# Nanobody design against replication factor A protein 3

The target was replication factor A protein 3 from Agaricomycetes: MADHVTPRVNFAQHSKFVGRTVRVAGKVKKTNHDQTLVLECSDGGEILAKMSMEHQVDTAFVELIGQVLEPGVLKVRAVISLSDDMDTKILNYVAELWHDPKYESMF

The starting nanobody, numbered sequentially along its chain, was: QVQLVESGGGLVRTGGSLRLSCAASGSIRGMNLFKWYRQAPGLQREWIATIFIRGPDEYASSVEGRFTGSRENEETVYLYLNNLEPEDTAVYYCEVMIIRTFQSYWGQGTQVTVSS

Predicted structure:
């Protein structure tokens, strides 16, 4: 139920959700010493994720749950580990399916 | 938890046909993505088909035109194997990915043997 109302977005979609909490899945490109992370979204765009000290990132692919602060910047509330074998094509397919009006009732 | 059961495998002659089934049991809610794989003795597991919810299904070049997938519902998919060749001999596996969680589950496989 909670997953149902938190939209999944790729890079192209996320800027429409400034101020809202979203789910963004992708590949971890870089973890910085200042508690930030660069995530390559499923469609290739990169976002800067602002983490907290309690968030642990131990997989190459993750789904971040967080608030879009401004285009390209996410305040992370939770990190979900995904398989290191995750297929970015599938991640993008799911993000685009999530916003298809024909399938909205299925989520 | 989700459990998958593949069925429909067997022994068939070159040129023959089979229908494989993949049925998910347990509590499945929401949309699910299905994939088919096969593994011949001594070889690595090979992806052969993805059964999408939206848009055309995809097939590996080795089986395109001969194999056709279909979805019966959220819990069951089929793979129709036509014009089978000895090289198609393998254990065929189904994978389901729960789209909401990105969790995947696998069956134990069904044996397909194609005799000359």
């Amino acid at each position: 139920m909670a997953d149902h109302v938190t939209p999944r977005v790729n890079f192209a979609q996320h800027s429409k959700f400034v101020g809202r909490t979203v789910r963004v899945a992708g590949k971890v490109k870089k973890t910085n010493h200042d508690q930030t992370l660069v995530l390559e979204c499923s469609d290739g765009g990169e976002i800067l994720a602002k983490m907290s000290m309690e968030h642990q990132v131990d997989t190459a692919f993750v789904e971040l749950i967080g608030q879009v602060l401004e285009p390209g910047v996410l305040k992370v509330r939770a990190v979900i580990s995904l398989s290191d074998d995750m297929d970015t094509k599938i991640l993008n397919y799911v993000a685009e399916l999530w916003h298809d009006p024909k399938y909205e009732s299925m989520f | 938890q989700v459990q998958l059961v593949e069925s429909g495998g067997g022994l068939v002659r070159t040129g023959g046909s089979l229908r494989l089934s993949c049925a998910a049991s347990g509590s499945i809610r929401g949309m699910n993505l299905f994939k088919w794989y096969r593994q011949a003795p001594g070889l690595q597991r090979e992806w052969i088909a993805t059964i999408f919810i939206r848009g055309p299904d995809e097939y590996a070049s080795s089986v395109e035109g001969r194999f056709t997938g279909s979805r019966e519902n959220e819990e069951t998919v089929y793979l129709y194997l036509n014009n089978l060749e000895p090289e198609d001999t393998a254990v065929y596996y189904c994978e389901v990915m729960i789209i909401r969680t990105f969790q995947s589950y696998w069956g134990q496989g069904t044996q397909v043997t194609v005799s000359s």

Every structure and binding outcome below was predicted, and none was measured.

## Along the target helix bearing K89, I90 and Y93

The first step changed E to Y at position 58, a CDR2 site with no stable target contact. The replacement was read as a loss for predicted binding. Y58 lay against target K89, but binder I53 left target Y103. The starting design remained the baseline.

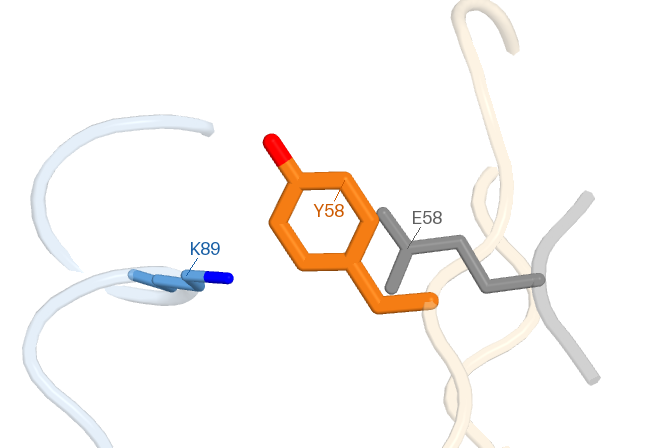
E to Y at position 58 near target K89, with the old side chain gray, the new one orange and target residues blue. Each close-up shows one of several predicted models, with close polar atoms joined by dashes; the text goes by what most predictions agree on, which may be fewer bonds.

Step 2 combined E to Y at position 58 with M to R at position 97, where the CDR3 methionine had touched target M86 and I90. Predicted affinity fell sharply, and no reliable pose emerged. Since Y58 alone had cost less, the charged arginine probably suited this nonpolar surface poorly.

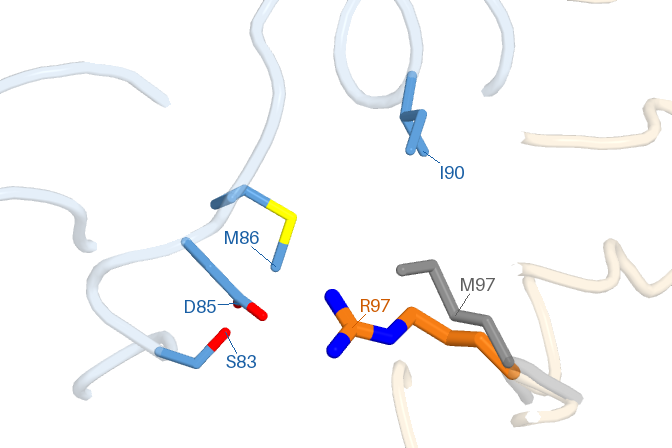
M to R at position 97, with target S83, D85, M86 and I90.

Step 3 changed L to I at position 33 in CDR1 and I to P at position 53 in CDR2. The leucine had touched target I90, while the isoleucine had met target Y103 and hydrogen-bonded through its backbone to target Y93. The pair made the modelled binder bind better and entered the baseline. I33 kept the I90 contact, P53 rested on Y93, and binder G55 now supplied a backbone bond to it. Proline may have steadied the loop, although neither replacement was tested alone.

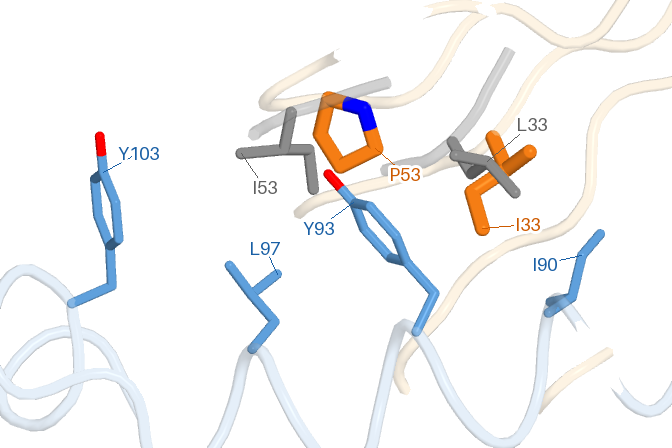
I to P at position 53 and L to I at position 33, with target I90, Y93, L97 and Y103.

Step 4 changed E to F at position 58 and T to N at position 101 in CDR3. In the new baseline, E58 formed a salt bridge with target K89, and T101 grazed target R8. This was a predicted loss for binding. N101 remained marginal, and F58 touched K89 without pairing with its charge, a plausible cost.

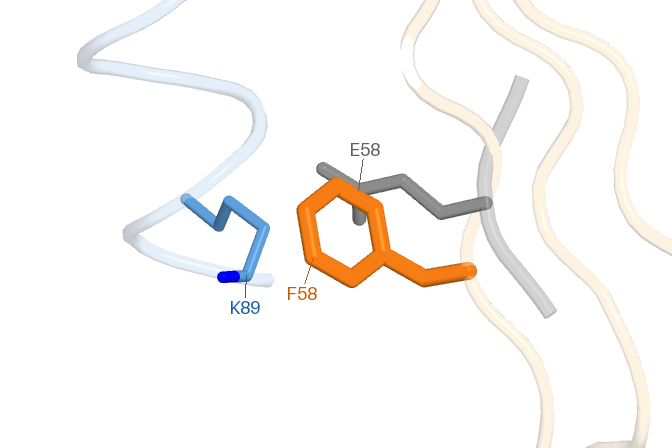
E to F at position 58, with target K89.

Step 5 changed M to I at position 97, which in the baseline lay against target M86. Computed affinity rose, and the replacement was kept. I97 met target I90 instead and binder P53 gained target M106, although binder M31 left target L97. A compact, branched hydrocarbon apparently fitted this nonpolar spot better.

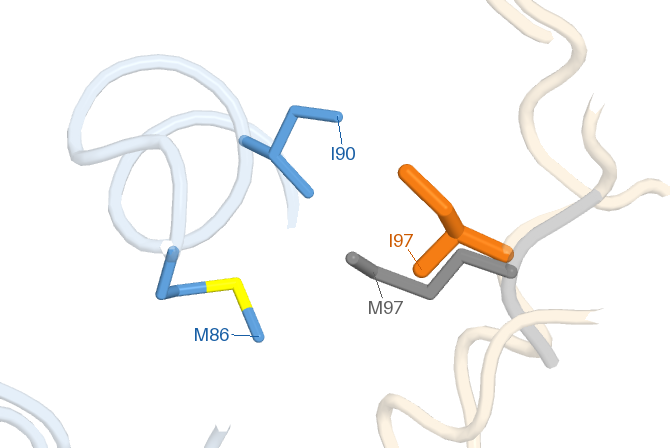
M to I at position 97, with target M86 and I90.

## The pocket at target L91 and the C-terminal tail

Step 6 changed F to L at position 102, where the CDR3 ring had contacted target R8, L82, M86, L91 and V94. The binder was predicted to bind about as well as before, so the baseline stood. Leucine retained all but M86, and binder Q103 gained a hydrogen bond to the backbone of target S81, perhaps offsetting the smaller surface.

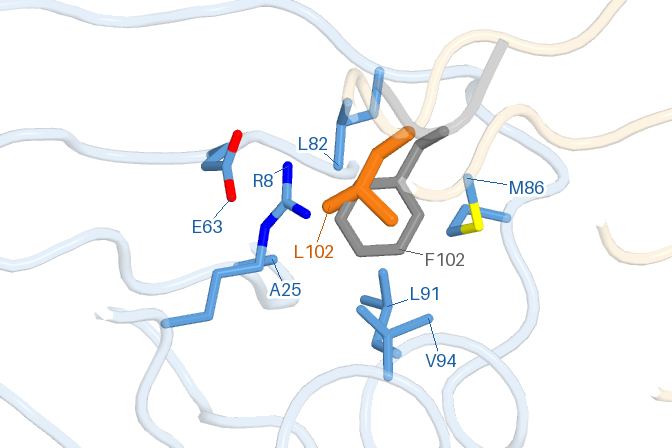
F to L at position 102, with target R8, L82, M86, L91 and V94.

Step 7 paired F to L at position 102 with M to G at position 31, whose CDR1 side chain had rested on target M106. This was a gain for predicted binding, and both replacements joined the baseline. G31 made a backbone-to-backbone hydrogen bond with M106, binder I33 reached target Y93, and the bond to target S81 reappeared. Because L102 alone had been neutral, glycine was the likely source of the gain, perhaps by letting the backbones approach.

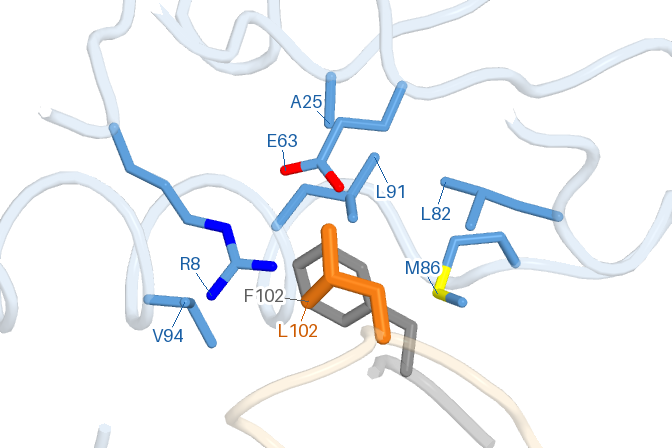
F to L at position 102, with target R8, E63, L82, M86, L91 and V94.

Step 8 changed F to L at position 52 in CDR2 and L to I at position 102. F52 had lain against target Y93, and L102 against target R8, L82, L91 and V94. Modelled affinity went down. L52 still touched Y93, while I102 exchanged R8 for target E63. Either the missing aromatic ring or the altered branching could have been responsible.

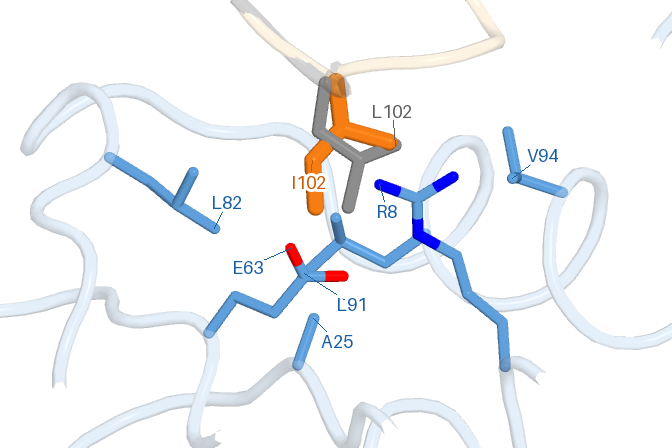
L to I at position 102, with target R8, E63, L82, L91 and V94.

## Across the CDR1 and CDR2 face

Step 9 changed K to Y at position 35 in CDR1 and P to M at position 53. K35 had formed a salt bridge with target D87 and touched target I90, while P53 had met target Y93 and M106. The resulting binder was expected to bind far worse. The pose shifted, Y35 only brushed I90, and binder L102 left target L91, although M53 kept M106 and bonded to Y93 through its backbone. Losing both a charge pair and proline's rigidity may have unseated the binder.

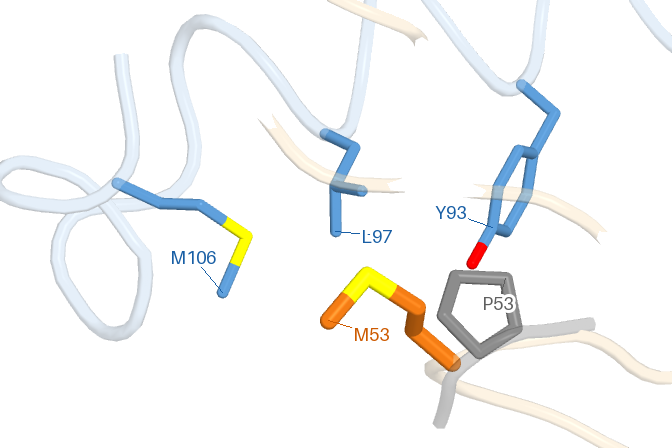
P to M at position 53, with target Y93, L97 and M106.

Step 10 changed G to Q at position 30 in CDR1 and F to I at position 52. G30 had skimmed target S105 and M106, and F52 had contacted target Y93. The prediction was a large loss for binding. Both positions kept those neighbors, but the bond between binder G31 and target M106 disappeared. A side chain at 30 may have disturbed the loop, though I52 could have contributed.

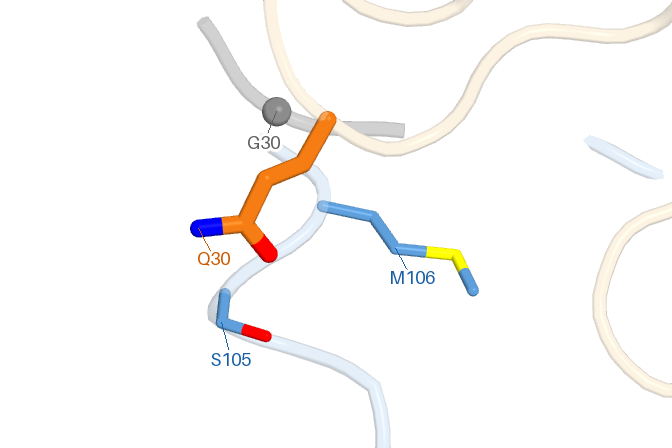
G to Q at position 30, with target S105 and M106.

Step 11 changed R to S at position 29 in CDR1 and I to A at position 99 in CDR3. R29 had grazed target F107, while I99 had touched target V94, M106 and F107 and bonded through its backbone to target R8. Predicted affinity declined. S29 barely reached M106, A99 lost it, and the salt bridge from binder K35 to target D87 broke. Alanine probably filled this hydrophobic space less well.

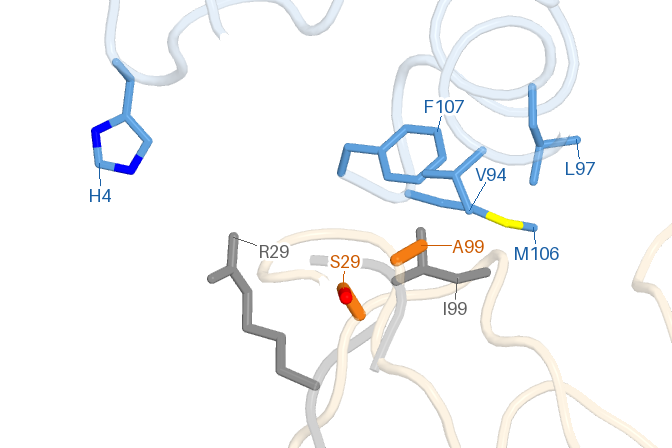
I to A at position 99 and R to S at position 29, with target V94, L97, M106 and F107.

## The CDR3 pocket and the interface rim

Step 12 changed E to Q at position 58, the partner of target K89, and L to M at position 102 in the pocket. Together they made the binder bind far worse in the model. Q58 hardly touched K89, and M102 contacted only target M86 and V94. The lost charge and poorer pocket filling were both plausible causes.

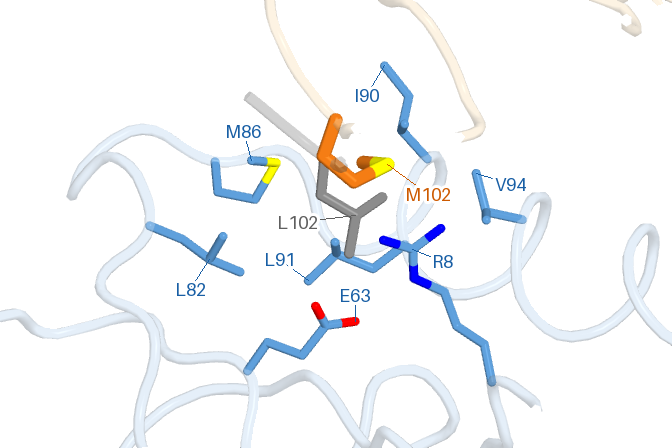
L to M at position 102, with target R8, L82, M86, L91 and V94.

Step 13 changed R to K at position 100 in CDR3 and L to F at pocket position 102. R100 had rested on target F107 and made a backbone bond to target R8. The pair counted as a loss for predicted binding. K100 kept the bond but lost F107, perhaps for lack of arginine's flat guanidinium group. F102 regained target M86, but the binder's bonds to target M106 and S81 vanished.

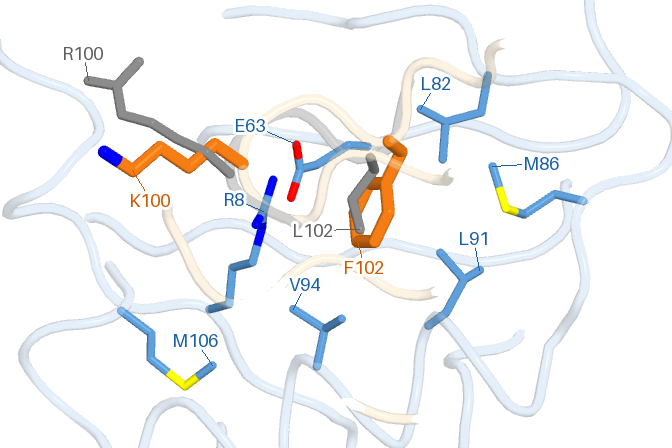
L to F at position 102 and R to K at position 100, with target R8, L82, M86, L91, V94 and M106.

Step 14 changed F to L at position 52, beside target Y93, and L to T at position 102 in the pocket. Computed affinity dropped steeply. L52 kept Y93, but T102 only skimmed the pocket's walls. Step 8 had shared L52 and lost less, suggesting that small, polar threonine suited the pocket worse than isoleucine.

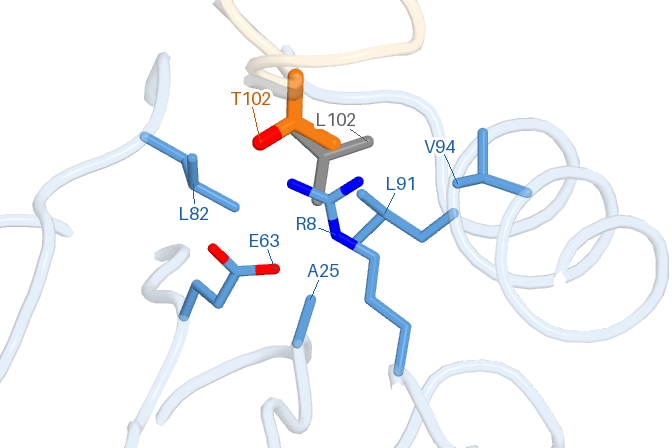
L to T at position 102, with target R8, E63, L82, L91 and V94.

Step 15 changed R to M at position 29 and G to K at position 30, both in light contact with the target's tail. The binder was predicted to bind worse. Neither new residue held a stable contact, and binder G31 lost its bond to target M106, again suggesting sensitivity to loop shape.

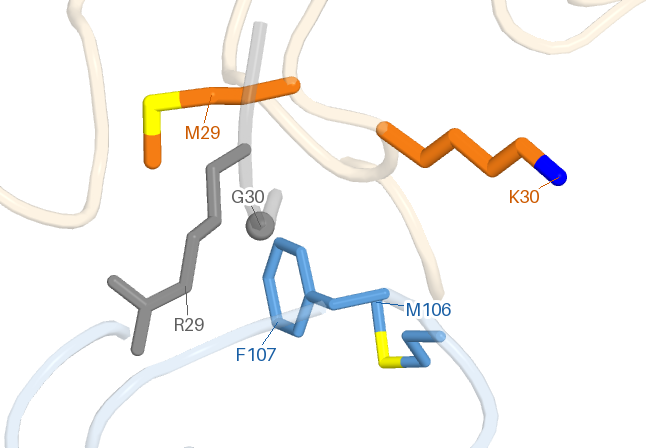
G to K at position 30 and R to M at position 29, with target M106 and F107 and the old binder overlaid on the new pose.

Step 16 changed R to S at position 29, near target F107, and L to F at pocket position 102. This registered as a predicted loss. S29 made no lasting contact and F102 added target M86, while binder I33 left target Y93 and binder Q103 left target S81. The larger ring may have nudged the binder, though its effect was not isolated.

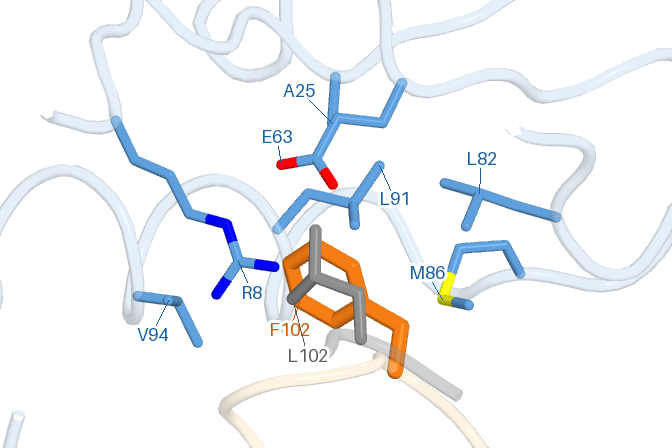
L to F at position 102, with target R8, L82, M86, L91 and V94.

Step 17 changed G to D at position 30, near target S105 and M106, and L to F at pocket position 102. Expected affinity went down. D30 brushed target M106 and F107 and F102 reached target M86, but the bonds to target M106 and S81 were lost. As with other replacements of G30, a side chain may have displaced neighboring G31.

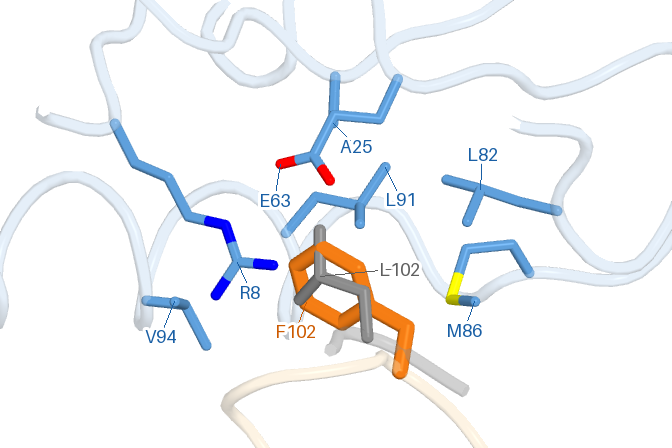
L to F at position 102, with target R8, A25, L82, M86, L91 and V94.

## What the target wants

The best design came from step 7, carrying G31, I33, P53, I97 and L102. It had a confidently modelled interface and was predicted to bind far better than the start.

Its sequence was: QVQLVESGGGLVRTGGSLRLSCAASGSIRGGNIFKWYRQAPGLQREWIATIFPRGPDEYASSVEGRFTGSRENEETVYLYLNNLEPEDTAVYYCEVIIIRTLQSYWGQGTQVTVSS

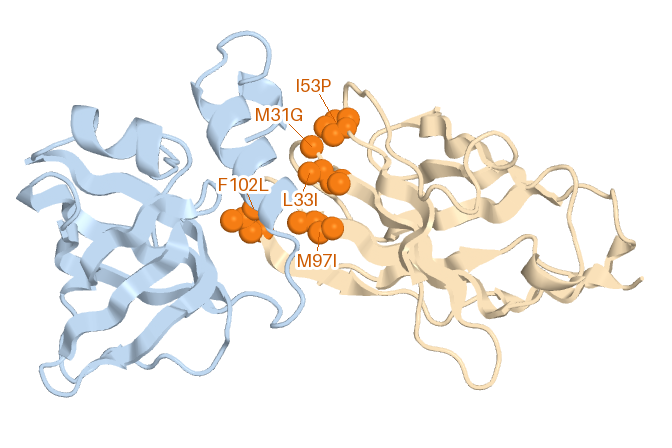
The final complex, with the target pale blue, the binder pale orange and side chains that differ from the start as orange spheres.

The predictions favored a nonpolar core: binder I33 and I97 on target I90, binder F52 and P53 on target Y93, and binder I99 against target V94, M106 and F107. Binder position 102 needed a substantial hydrophobic side chain for target L82, L91 and V94. Leucine matched phenylalanine when compared alone, and it accompanied the bond from binder Q103 to target S81.

Around that core, the predictions favored glycines at binder positions 30 and 31 beside target M106, backbone bonds from binder I99 and R100 to target R8, and salt bridges from binder K35 to target D87 and binder E58 to target K89. They argued against charge at binder position 97, a small polar residue at 102, side chains at 30, a smaller residue at 52 or 99, and removal of either salt bridge, although most of these warnings rested on paired replacements.